Scientist: An exposed phenylalanine sits among charged side chains on the strands of our target, the UPF0311 protein CL562_07730 from Alphaproteobacteria.

The target sequence is: MRRPIGLNHLLEITFFAPNLIQLGETPYGKRVIANIDGGHFEGPNLKGTVQGPGGDWLLIRQDNSVQMDVRVSLLTDDNEIIFLSYQGIRVGEQEVLNRLQSGKKVDPTEYYMRTLCRFETGSIKYAWLNSILAAGTGERYPDYVMYDIYEIA

The starting minibinder, 93 residues long, is: MSKLAKKFYNQAKKAIEKAKNPNLTKEERREAARSFKESLYEFLRESDNISLERKKELMKFKMKVADQIVEHGVNPKNAKKIKEQLKELLDGL

The predicted pose of the binder on its target:
């Protein structure tokens, strides 16, 4: 390996997403919009709350896996604003995906949920976020989702 | 309280009692806070029929307690207050 990738834990984050807008089948696939209604984040260098509006413009693909496309604002405890944007996938066995779709709790080790994340901020204190890429692991529950986000070093 | 809520309450009490030691390093306080947070996450994963509003309250309380443990430490007075507030939040669960 010429340049190995490292991962440094950046933050954990919870999104409350109790409401889904079902568009059904479209020319793009089966579209669902999850409204992100709050949440919180915490890490060694930043912490705060998730602010609305935000959402996941997710697409259920032909094999029943999910493509996630999320945009949301974060408010730090020292009152700075950070825009979080990520795309990702959730993949697993059909029976597992069916349980998730029906709103049942599923052990996160039964599926693959990963994201690629970017940050954007006008904050001087947090400007270093503009210069990194991040990756996440996610856990989906019926009315909230949790991620651990890692800086790609 | 349900069996799961009692399990969480007891796990949380242990983390709070550990955090009362005034000789803890900041890293040791972070470990106690992490233990407290993980006990709530386990409770939420294993529990059914908890309203979204109650989940929000529990998670907000978790953030408050974790911050107290890490940044300010815990004395007997606020340990008692934290335990009382937690018991109240778990009422009926």
């Amino acid at each position: 390996m010429r340049r190995p990738i490292g991962l440094n834990h950046l933050l954990e984050i919870t999104f409350f997403a109790p409401n889904l807008i079902q568009l059904g089948e479209t020319p793009y696939g089966k579209r669902v919009i999850a409204n992100i209604d709050g949440g919180h984040f915490e890490g060694p260098n930043l912490k705060g709350t998730v602010q609305g509006p935000g959402g996941d413009w997710l697409l259920i693909r032909q094999d029943n896996s999910v493509q996630m496309d999320v945009r949301v604002s974060l408010l730090t405890d020292d009152n700075e604003i950070i825009f979080l944007s990520y795309q990702g996938i959730r993949v697993g066995e059909q029976e597992v995906l069916n349980r998730l779709q029906s709103g049942k709790k599923v052990d996160p080790t039964e599926y693959y949920m990963r994201t690629l994340c970017r940050f954007e901020t006008g904050s001087i204190k947090y400007a270093w976020l503009n210069s990194i890429l991040a990756a996440g692991t996610g856990e989906r529950y019926p009315d909230y989702v949790m991620y651990d986000i890692y800086e790609i070093a | 309280m349900s069996k799961l809520a009692k399990k969480f309450y007891n796990q949380a009490k242990k983390a709070i009692e550990k955090a009362k030691n005034p000789n803890l390093t900041k890293e040791e306080r972070r470990e106690a806070a992490r233990s407290f947070k993980e006990s709530l996450y386990e409770f939420l994963r294993e529990s059914d029929n908890i309203s979204l509003e109650r989940k929000k309250e529990l998670m907000k309380f978790k953030m408050k307690v974790a911050d107290q443990i890490v940044e300010h430490g815990v004395n007997p007075k606020n340990a008692k207050k934290i335990k009382e507030q937690l018991k109240e939040l778990l009422d009926g669960l």

How do they meet?

Colleague: Binder helices 2 and 3 lie against those strands, with helix 3 covering that phenylalanine, F16. All structures and binding effects here are computed, and none is measured.

Scientist: Is the binder predicted to bind the target better with R34Q?

Colleague: Yes, it is predicted to bind better. On helix 2, the arginine has no stable partner, and the glutamine only grazes target E12. Binder M59 also loses contact with target T14, so the contacts don't explain the gain. R34Q joins the parent sequence, the best design so far, on which each new variant is built.

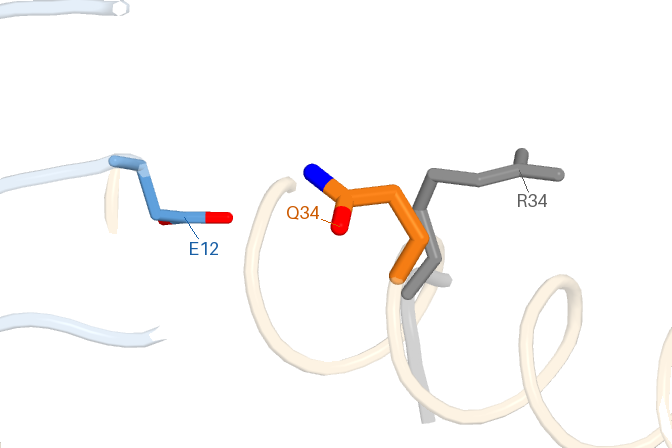
R34Q near target E12, with the old side chain gray, the new one orange and target residues blue. The close-ups each come from a single predicted structure, whose polar contacts are dashed; some don't hold up in repeat predictions, and the text doesn't count them.

Scientist: Before I order R45D, is it expected to hurt binding?

Colleague: Yes, predicted binding suffers badly. This helix 2 arginine rests against target Y141 and makes a backbone hydrogen bond with target K105. Aspartate only brushes those residues and Y144, probably because it is too short. The salt bridge from binder K62 to target E42 also disappears.

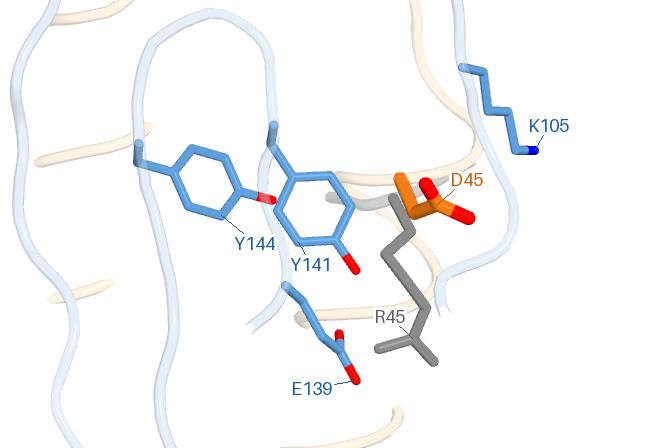
R45D with target K105, E139, Y141 and Y144.

Scientist: Relative to the parent sequence, would D48H be expected to raise or lower binding?

Colleague: Lower it sharply, most likely. D48, in the loop between the two helices, pairs with target K105. Histidine finds no lasting contact, presumably for lack of a negative charge. Binder S47 loses its backbone hydrogen bond to K105, and binder K62 loses its bridge.

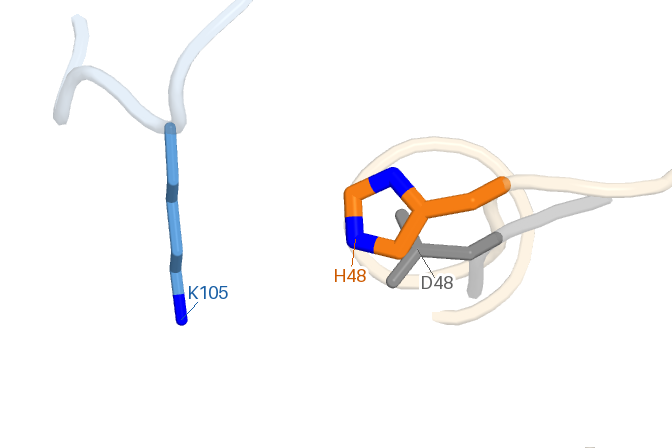
D48H with target K105.

Scientist: Is the Y41F variant likely to gain or lose affinity?

Colleague: Likely to lose a great deal. The helix 2 tyrosine lies against target E12 and M146 and hydrogen-bonds to E12. Phenylalanine keeps only M146, which suggests that the hydroxyl anchors the ring beside the glutamate. Binder M59 regains target T14, but the binder's K62 bridge breaks.

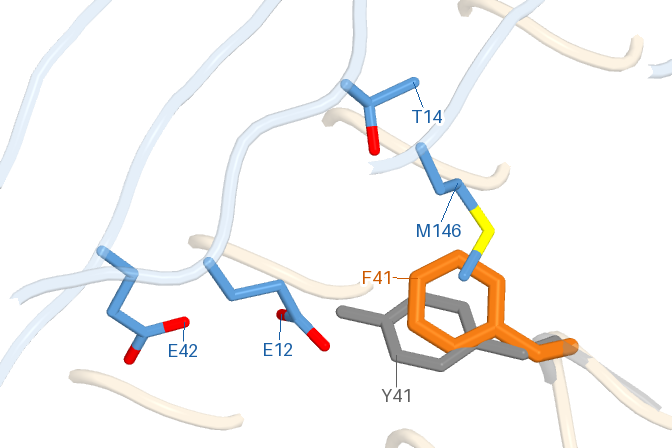
Y41F with target E12, T14, E42 and M146.

Scientist: Does D48G improve modelled binding?

Colleague: No, the prediction is far worse. Glycine removes the carboxylate that pairs with target K105, and the binder can no longer be placed reliably. Glycine may loosen the loop too, but the missing charge is what it shares with histidine.

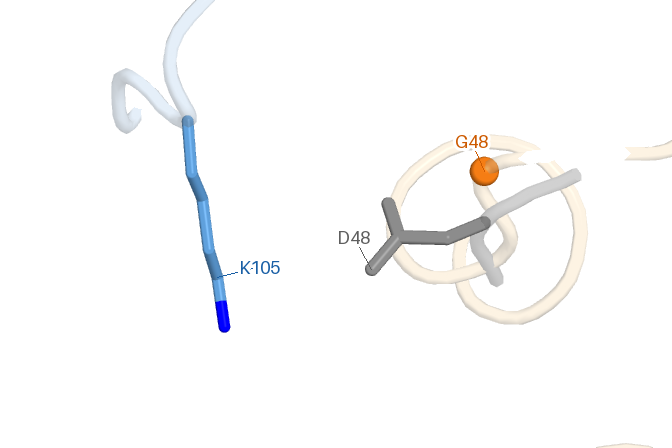
D48G with target K105.

Scientist: If I put M59R on the order sheet, is binding expected to suffer?

Colleague: Yes, severely, according to the prediction. M59 on helix 3 sits against target F16 and H40. The variant has no trustworthy bound arrangement to inspect, but burying a charge against those rings is plausibly costly.

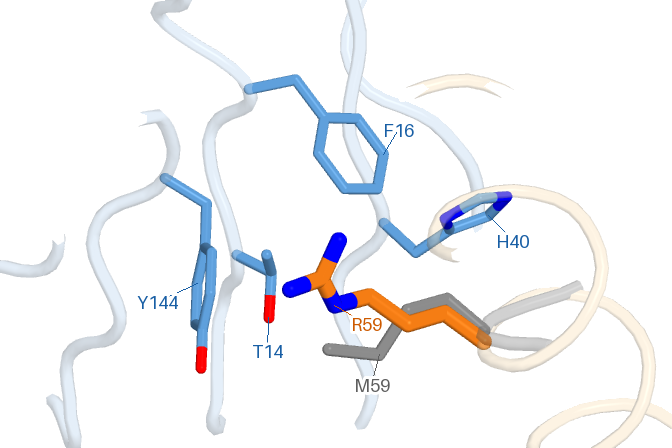
M59R, laid onto the earlier design's pose, with target T14, F16, H40 and Y144.

Scientist: Would M59S be expected to raise or lower binding?

Colleague: Lower it, most likely, and by a lot. Again, how the binder docks is uncertain. Serine is probably too small and polar to replace methionine against target F16 and H40.

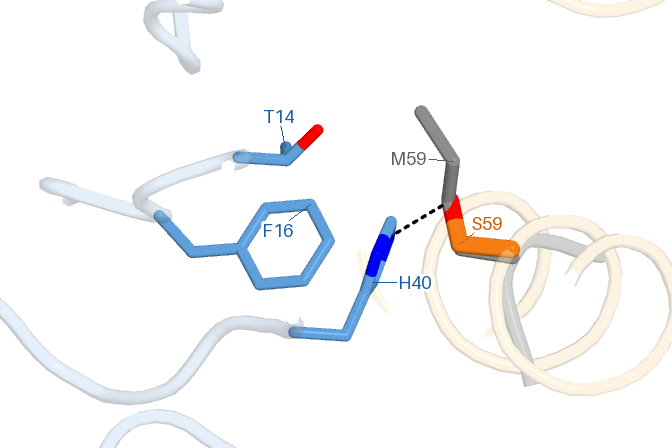
M59S with target T14, F16 and H40.

Scientist: How do you assess the predicted affinity of K56F?

Colleague: It is likely to fall steeply. This helix 3 lysine lies along target F16 and forms a salt bridge with target D37. The variant's placement is unresolved. A ring might supply nonpolar contact, but it cannot replace the charge pair.

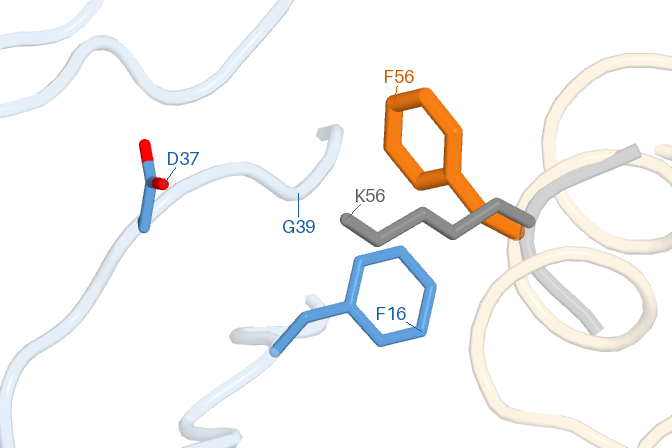
K56F with target F16, D37 and G39.

Scientist: Is predicted binding better with K55F?

Colleague: No, it is computed to be much worse. Binder K55 pairs with target D143 and leans on Y144, while the variant settles into no dependable position. Like its neighbor, this lysine seems to offer both a useful hydrocarbon stem and a useful charge.

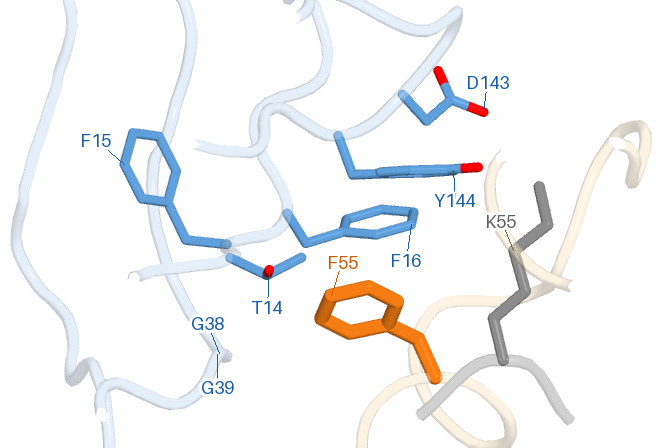
K55F with target residues including F16, D143 and Y144.

Scientist: Before I order K62L, is it predicted to hurt binding?

Colleague: Yes, expect a large loss. K62 on helix 3 bridges to target E42, which leucine cannot do. That may be why no convincing complex emerges.

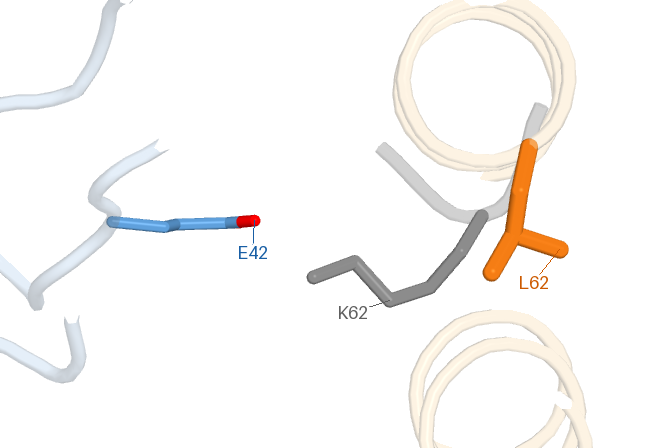
K62L with target E42.

Scientist: Against the parent sequence, is M59F predicted to raise or lower binding?

Colleague: Raise it, most likely. Methionine touches target F16 and H40. Phenylalanine keeps F16, gives up H40 and reaches T14, Y144 and M146. Binder K37 also settles against target E12 and E42. A broad, uncharged ring apparently covers this largely nonpolar patch better than methionine, which fits the losses with arginine and serine. The parent sequence now carries R34Q and M59F.

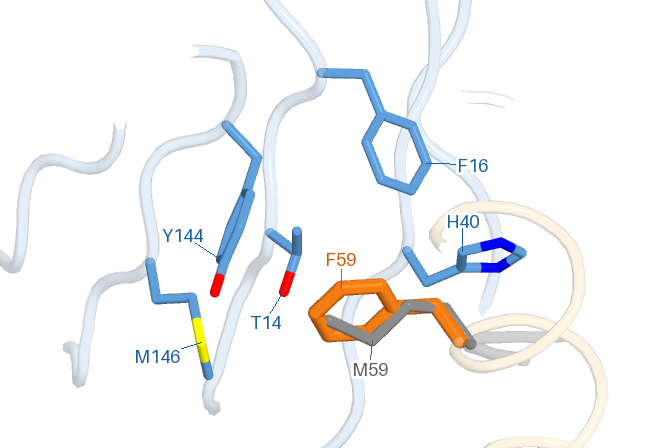
M59F with target T14, F16, H40, Y144 and M146.

Scientist: Is K37D likely to gain or lose affinity?

Colleague: Likely to lose heavily. From helix 2, K37 forms salt bridges with target E12 and E42. The variant has no reliable docking geometry, and repulsion between the new aspartate and those glutamates is a reasonable explanation.

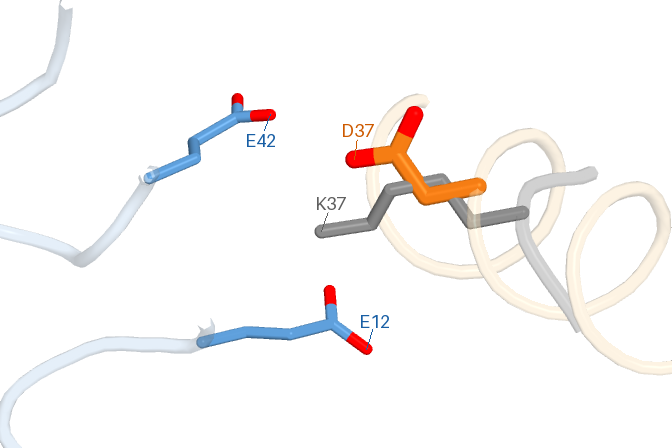
K37D with target E12 and E42.

Scientist: Does the binder do better with F59G?

Colleague: No, predicted binding is far worse. The ring spanning target T14, F16, Y144 and M146 is gone, and the binder's position becomes uncertain. Glycine presumably leaves that patch uncovered.

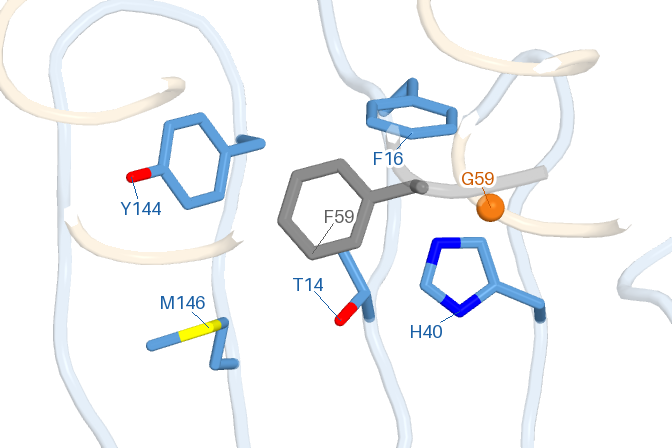
F59G with target T14, F16, H40, Y144 and M146.

Scientist: Suppose I order K62L now that the parent sequence has F59. Does it hurt?

Colleague: Yes, modelled binding again drops sharply. This time the complex is interpretable: leucine loses the bridge to target E42 and finds no steady replacement. Binder K37 no longer nestles against target E12 and E42, and binder L44 loses a backbone hydrogen bond to target K105. Binder F59 picks up target H40, which apparently does not compensate.

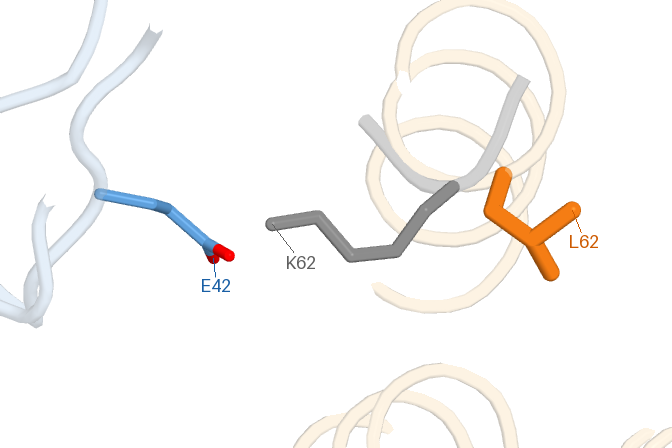
K62L in the F59 binder, with target E42.

Scientist: Would M63Y be expected to raise or lower binding relative to the parent sequence?

Colleague: Raise it, most likely. On helix 3, tyrosine keeps methionine's contacts with target H40 and E42, extends to K47 and G48, and hydrogen-bonds to the G48 backbone. A ring with a polar tip seems suited to this more polar area. Binder K60 also meets target H40, although binder K37 loses its packing against target E42, and binder D67 approaches the like-charged target D77. The mutation is kept.

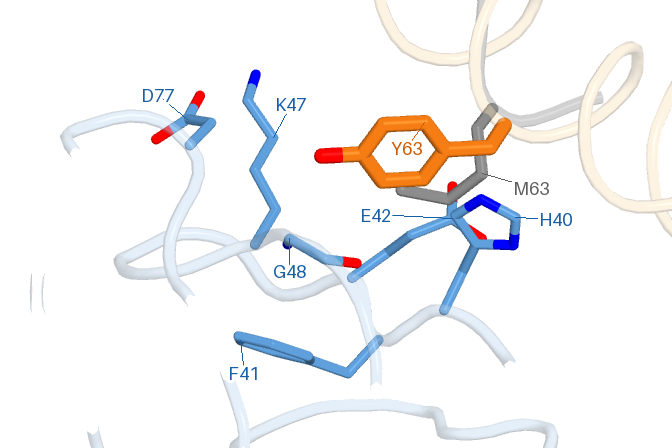
M63Y with target H40, F41, E42, K47, G48 and D77.

Scientist: Which design is best overall?

Colleague: The one combining R34Q, M59F and M63Y. It is predicted to bind far better than the starting design, and its interface is modelled with confidence.

Its sequence is: MSKLAKKFYNQAKKAIEKAKNPNLTKEERREAAQSFKESLYEFLRESDNISLERKKELFKFKYKVADQIVEHGVNPKNAKKIKEQLKELLDGL

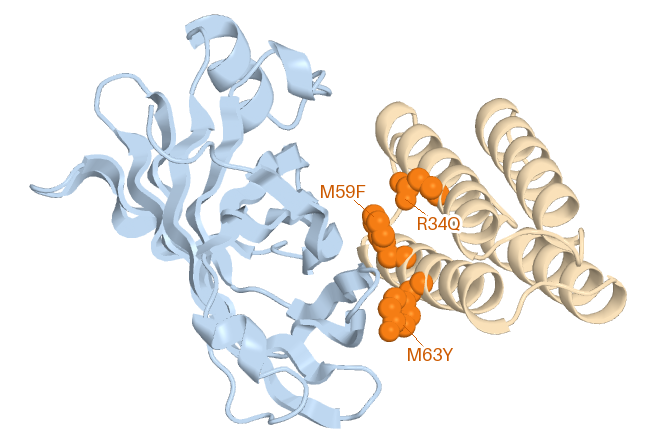
The final complex, with the target pale blue, the binder pale orange and the side chains that differ from the start as orange spheres.

Scientist: So what does this target want from a binder?

Colleague: The predictions favor aromatic contacts surrounded by matched charges. On the binder, that means phenylalanine at 59 over target T14, F16 and Y144, tyrosine at 63 reaching the target's G48 backbone, and tyrosine at 41 offering its hydroxyl to target E12.

Around them, binder lysines meet the target's acids: K37 with E12 and E42, K55 with D143, K56 with D37, and K62 with E42. Binder D48 answers target K105, while binder R45 lies against target Y141. Glutamine is favored over arginine at binder position 34, for unclear reasons.

The predictions argue against a small or charged residue at 59, removing the hydroxyl at 41, reversing the charge at 37 or 45, dropping the acid at 48, and trading the paired lysines for hydrophobic side chains.